# Minibinder variants against a Pyrobaculum DNA polymerase beta domain protein

Target, the DNA polymerase beta domain protein region from Pyrobaculum: MTDVLLKALAQWRELATTVARAVKEVRPDAEVYVVGGAAESRLTVLSDIDIAVVLPEEPSREEAVGIIEEIFRRAEELGLPLYVPVEIHVVGPQGFQKLTRRGKAVKLSG

Starting minibinder, 81 residues: MTRLENLQALLAIIENQLAGAQRALAGYQQALRERIAKVGDDSSDPKVSFNKDQIILNKVRVERHKRYIAKVQGRIAEVLQ

Predicted structure:
């Protein structure tokens, strides 16, 4: 694996870890997963990082939006760069099932 | 190379990301209008539901990138003091 690929892999894991820390500070009851394109072999440098934040119950759209923004604000305080292409999905168990129907999920924390 | 030049480059990147989010939002809004015209405003319809979700997500994205632009502009103002 080239130095560029190793750096990209290390960087996205660190970024996802920062987001997971932010999630646990905002909603300790949530489970956190990486989903979507991160589970595929992405050799391109700027692949989106899709994070699923799974709540015990399905949130309303309004509740999910509020939680997403709190997580971003916290992650920014923890050092998440402003440019990073992260997408956060705040869902319940049914929403998570839909997100993982076509792909893989890697659990980040518990 | 300078801190100012780096901040200006970052600002341009975030402005492009904002423009992309605004285009996505407009696209999903149009797709929702077209779907509703066809099947009604039926939340059980998968395409109606999907487009509504994407609209909400992209509105959040737009507001977040506006906030980032304000932050970077503030950093630029501090450098220029």
């Amino acid at each position: 694996m080239t130095d560029v690929l190793l750096k990209a892999l290390a960087q996205w894991r660190e970024l996802a870890t920062t987001v997971a820390r932010a999630v646990k500070e905002v909603r300790p009851d949530a489970e956190v997963y990486v989903v979507g394109g991160a589970a595929e072999s992405r050799l391109t440098v700027l692949s989106d990082i899709d994070i699923a934040v799974v709540l015990p119950e399905e949130p309303s759209r309004e509740e999910a939006v509020g939680i997403i923004e709190e997580i971003f604000r916290r992650a920014e305080e923890l050092g998440l760069p402003l440019y990073v292409p992260v997408e956060i999905h705040v869902v319940g168990p049914q929403g998570f099932q839909k997100l993982t129907r076509r792909g893989k999920a890697v659990k980040l924390s518990g | 190379m300078t801190r100012l030049e780096n901040l200006q480059a970052l600002l341009a990147i975030i402005e492009n990301q904002l423009a992309g989010a605004q285009r996505a939002l407009a696209g999903y809004q149009q797709a929702l209008r077209e779907r509703i015209a066809k099947v009604g405003d039926d939340s059980s319809d998968p395409k109606v539901s999907f487009n509504k979700d994407q609209i909400i997500l992209n509105k959040v994205r737009v507001e977040r990138h506006k906030r980032y632009i304000a932050k970077v502009q503030g950093r630029i103002a501090e450098v220029l003091q």

The site comprises a target helix carrying R61, E62, V65, I68, E69, F72, R73 and E76, a loop with L82, Y83 and P85, and the strand residue E87. The binder's second helix lies along the target helix, while its first meets the loop. All structures and binding effects described here are computed, and none is measured.

Each step makes substitutions in the parent, the best design so far.

## Step 1. K52->Y and K71->S

On the binder's second helix, K52 grazes target R61 and K71 rests against target L82. The variant scores level with the parent, which is retained. Y52 and S71 only brush those same partners, suggesting that neither lysine contributes much.

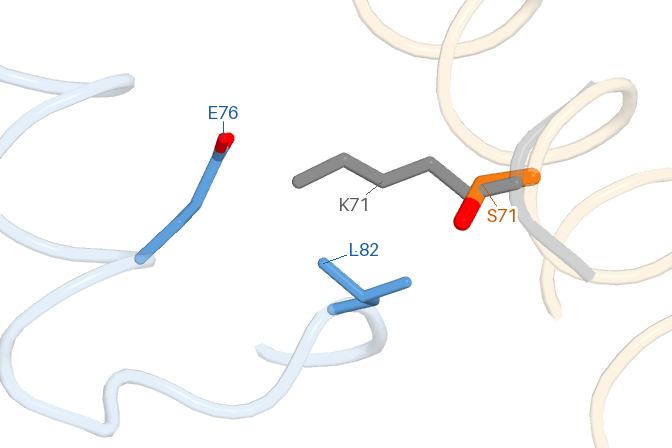
K71->S with target E76 and L82, showing the old side chain in gray, the new one in orange and target residues in blue. Here and below, any dashes link polar atoms that lie close in one sampled model; a bond that most other predictions lack is treated as absent in the text.

## Step 2. I56->L

Binder I56, in the second helix, lies against target R61. With leucine, the design is predicted to bind far more tightly and becomes the parent. L56 reaches target E62 and V65 as well as R61. Nearby, binder S49 gains hydrogen bonds to target R61, and binder L57 meets target V65. Moving the side chain's branch away from the backbone probably lets the helices fit more closely.

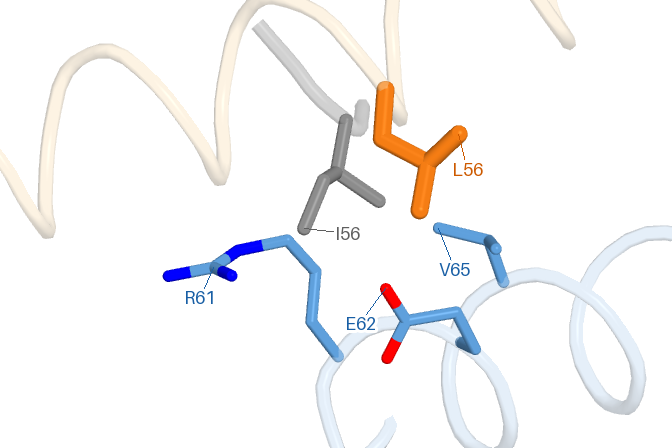
I56->L with target R61, E62 and V65.

## Step 3. Y68->Q

Y68, on the binder's second helix, hydrogen-bonds to target E76 and lies against both E76 and L82. Glutamine makes the design far less likely to bind, by the model, and is dropped. No reliable complex emerges. This particular parent may depend on the tyrosine's contacts, though there is no structure to confirm it.

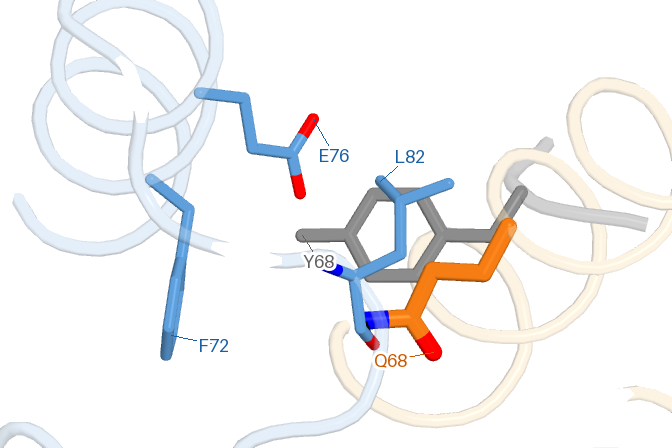
Y68->Q with target F72, E76 and L82.

## Step 4. I14->W

Binder I14, in the first helix, makes only glancing contact with target L82. Tryptophan is expected to hurt and is not kept. W14 hydrogen-bonds to the backbone of target L82 and touches P85, and its neighbors gain loop contacts too. However, binder S49 and L56 lose their hold on target R61. The bulky ring may shift the binder toward the loop at the expense of the helix.

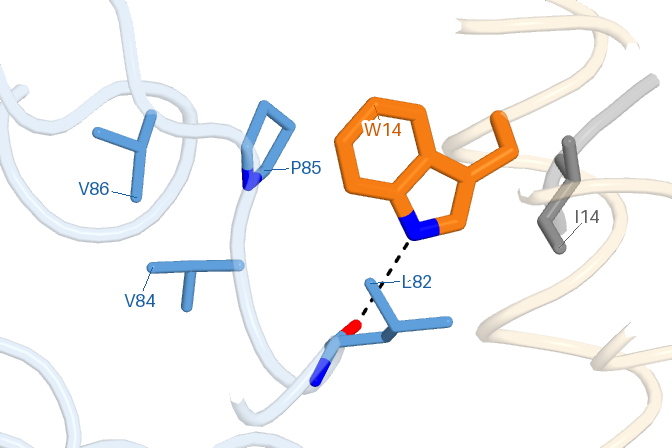
I14->W with target L82, V84, P85 and V86.

## Step 5. R64->L

From the second helix, binder R64 forms a salt bridge with target E69 and leans on F72. The leucine variant scores far below the parent and is set aside. The model cannot place it with confidence. Leucine offers nonpolar surface but no charge to pair with target E69, a likely cause.

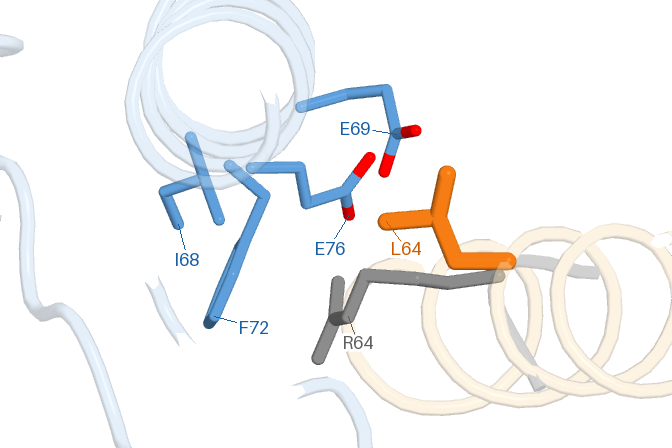
R64->L, laid onto the parent's pose, with target I68, E69, F72 and E76.

## Step 6. I13->W and D53->W

Binder I13, on the first helix, skims target Y83, while binder D53, on the second, contacts target R61 and forms a salt bridge with it. The result is a poorer predicted binder, so the parent stays. W13 lies against target M1 and Y83, and W53 against target R61 and V65. The added packing may not repay the lost charge pair, but the two substitutions cannot be judged separately.

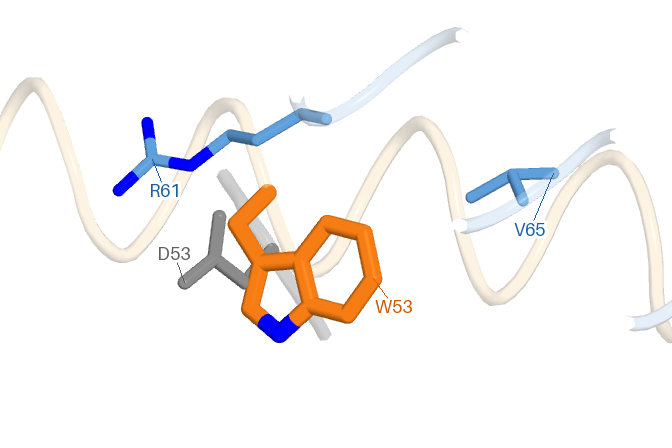
D53->W with target R61 and V65.

## Step 7. R64->I and R67->Q

Binder R64 pairs with target E69 and touches F72. A turn along, binder R67 bridges target E69 and E76 while lying against the like-charged R73. Replacing both is expected to hurt greatly, and the arginines stay. The variant has no dependable pose. Removing positive charge opposite the target's glutamates is a plausible reason, though the share due to position 67 is unknown.

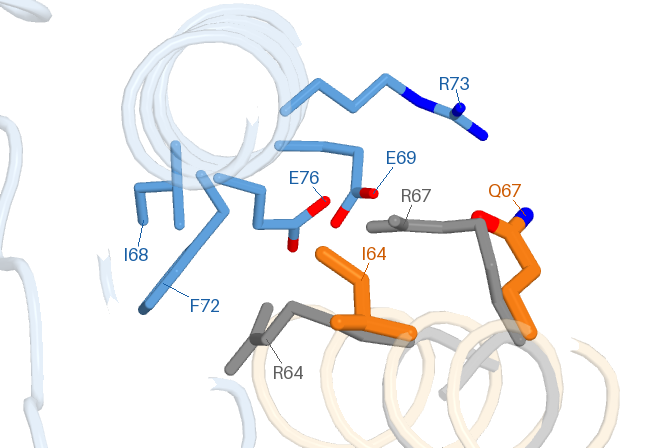
R64->I and R67->Q, laid onto the parent's pose, with target I68, E69, F72, R73 and E76.

## Step 8. D53->E

Binder D53 holds target R61 in a salt bridge. With glutamate, the design is predicted to bind far more weakly and is discarded. E53 still touches the arginine, but the bridge is gone. The extra methylene probably misplaces the carboxylate, costing this parent its charge pairing with target R61.

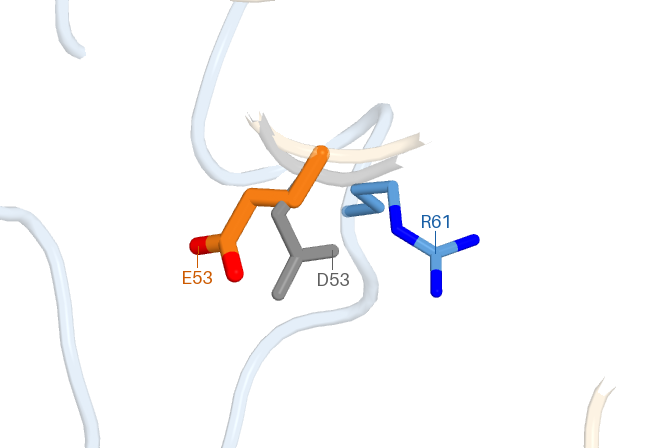
D53->E with target R61.

## Step 9. A9->L and D53->Q

Binder A9, in the first helix, has no lasting target contact, while D53 pairs with target R61. This variant scores far below the parent and goes no further. L9 makes no steady contact either, and Q53 touches target R61 without a salt bridge. Binder K52 gains contact with that arginine, but binder S49 loses its backbone hydrogen bond to it, and L56 leaves target V65. The lost bridge is the likeliest cause, although L9 cannot be excluded.

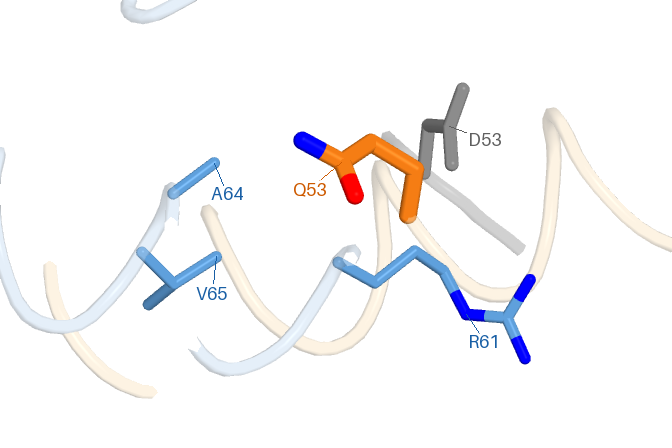
D53->Q with target R61, A64 and V65.

## Step 10. V60->A

Binder V60, in the second helix, sits against target V65 and E69. Alanine is expected to help and is carried forward. A60 keeps only the E69 contact, while binder R64 now lies against that glutamate as well as pairing with it. The smaller side chain may give the arginine room to settle.

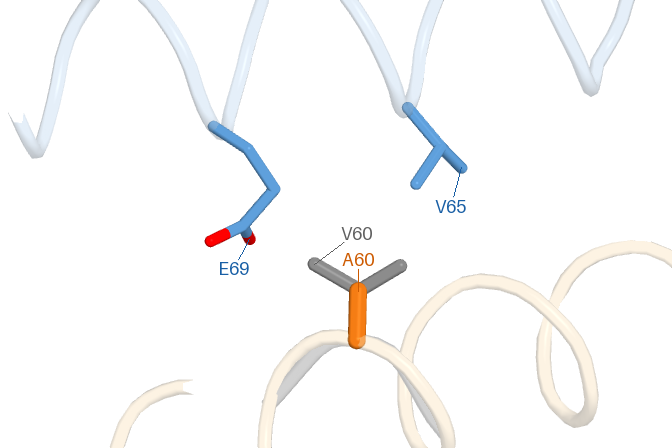
V60->A with target V65 and E69.

## Step 11. R64->Y

Binder R64 now rests on target E69 and F72, with its salt bridge intact. Tyrosine gives a much poorer predicted binder and is not adopted. No trustworthy pose is found. An aromatic ring apparently cannot replace a long, positive side chain here, even beside target F72.

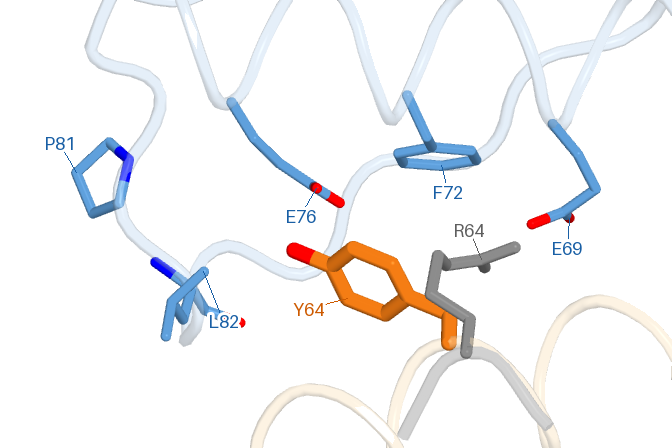
R64->Y, laid onto the parent's pose, with target E69, F72, E76, P81 and L82.

## Step 12. L10->Q and S43->E

Binder L10, in the first helix, contacts target Y83, and S43, in a binder loop, has no stable partner on the target. The variant scores above the parent and replaces it. Q10 stays on target Y83, and E43 adds a salt bridge to target R61. Binder I13 and I14 also close onto target Y83, with I14 reaching L82. The gain could come from the new charge pair, the snugger first helix or both.

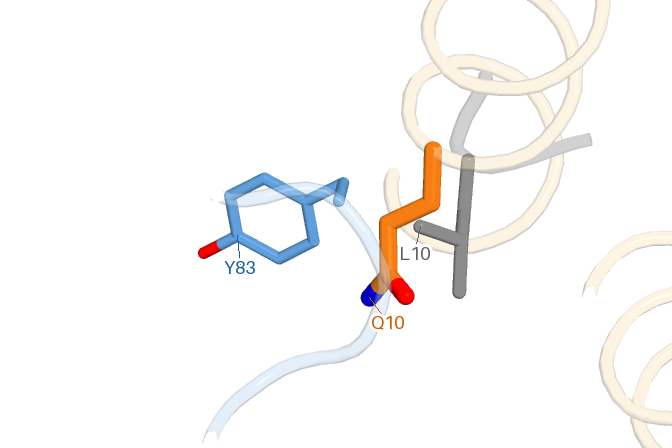
L10->Q with target Y83.

## Step 13. Y68->R

Binder Y68 still hydrogen-bonds to target E76 and touches E76 and L82. Arginine leaves predicted binding about the same, and the parent stands. R68 forms a salt bridge with target E76, contacts L82 and hydrogen-bonds to its backbone. These interactions may simply be an even trade for the tyrosine's.

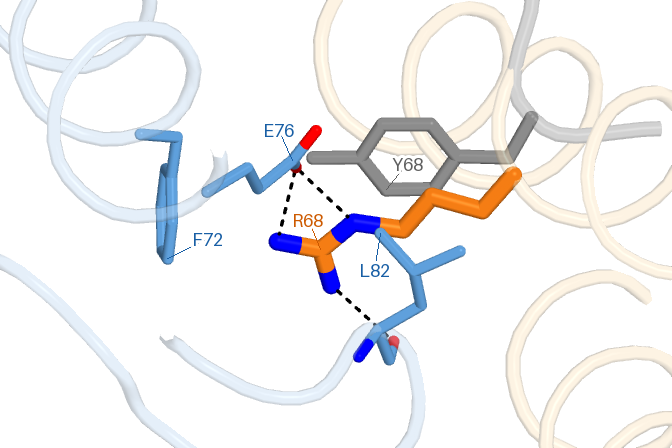
Y68->R with target F72, E76 and L82.

## Step 14. I14->L and L56->A

Binder I14 touches target L82 and Y83, while L56 spans target R61, E62 and V65. The pair scores much like the parent and is not carried forward. L14 keeps only target Y83 and A56 only target R61. Binder S49 also loses a hydrogen bond to that arginine, and binder D53 its packing against it. The contacts do not explain why these losses cost so little.

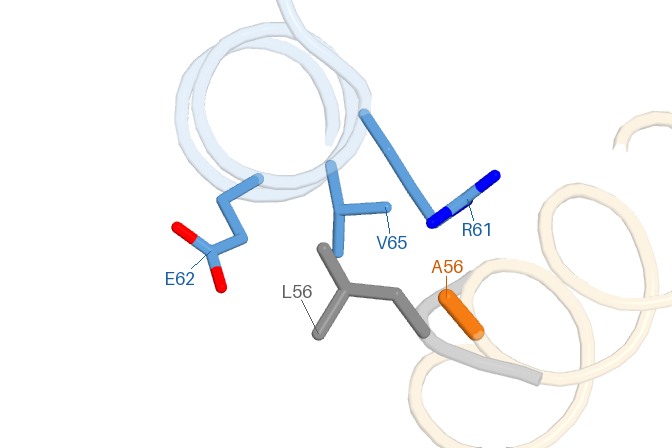
L56->A with target R61, E62 and V65.

## Step 15. D53->E

In the current parent, binder D53 still lies against target R61 and pairs with its charge. This time glutamate is expected to make little difference, and D53 stays. The bridge is lost again, along with binder S49's backbone hydrogen bond and L56's contact with target V65. Binder E43, absent in step 8, may now supply the charge partner that target R61 needs.

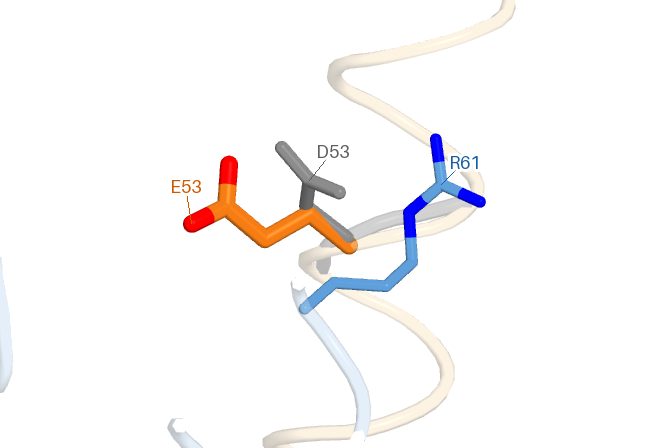
D53->E with target R61.

## Step 16. Y68->E

Binder Y68 lies across target E76 and L82, hydrogen-bonding to the former. By the model, the glutamate variant is about as likely to bind, so the parent remains. E68 keeps only the L82 contact. Given step 3, the substitutions adopted since then may have made the link to target E76 dispensable.

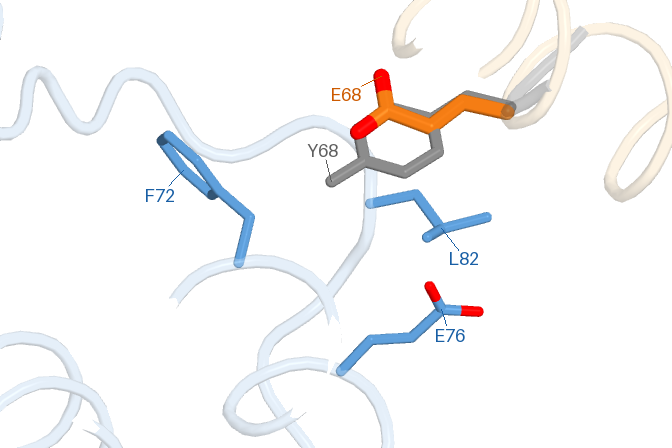
Y68->E with target F72, E76 and L82.

## The best design and what the target wants

The best design comes from step 12 and carries L10->Q, S43->E, I56->L and V60->A. It is predicted to bind far more tightly than the start, with a confidently modelled interface.

Final sequence: MTRLENLQAQLAIIENQLAGAQRALAGYQQALRERIAKVGDDESDPKVSFNKDQILLNKARVERHKRYIAKVQGRIAEVLQ

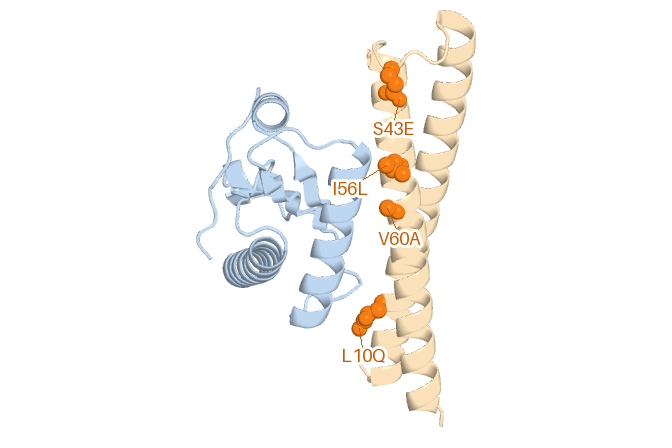
The final complex, with the target in pale blue, the binder in pale orange and side chains that differ from the start as orange spheres.

The predictions favor matching charges along the target helix. Binder position 64 needs arginine against target E69 and F72, as every variant lacking it scores far lower. Target R61 is best served by aspartate at binder position 53, hydrogen bonds from S49 and probably glutamate at 43. Between these charge pairs, leucine is favored over isoleucine at 56, and alanine over valine at 60.

At the target loop, binder Q10, I13 and I14 cover target Y83, and binder Q17 hydrogen-bonds to its backbone. The binder's own R61 pairs with target E87, though neither it nor Q17 is varied. Tyrosine suits binder position 68, where the final design also tolerates arginine or glutamate.

The predictions argue against uncharged residues at binder position 64, tryptophan at 14, and disturbing D53 when no other acid pairs with target R61. Glutamine at 68 also warrants caution, since it scores far lower in the one parent where it is tried.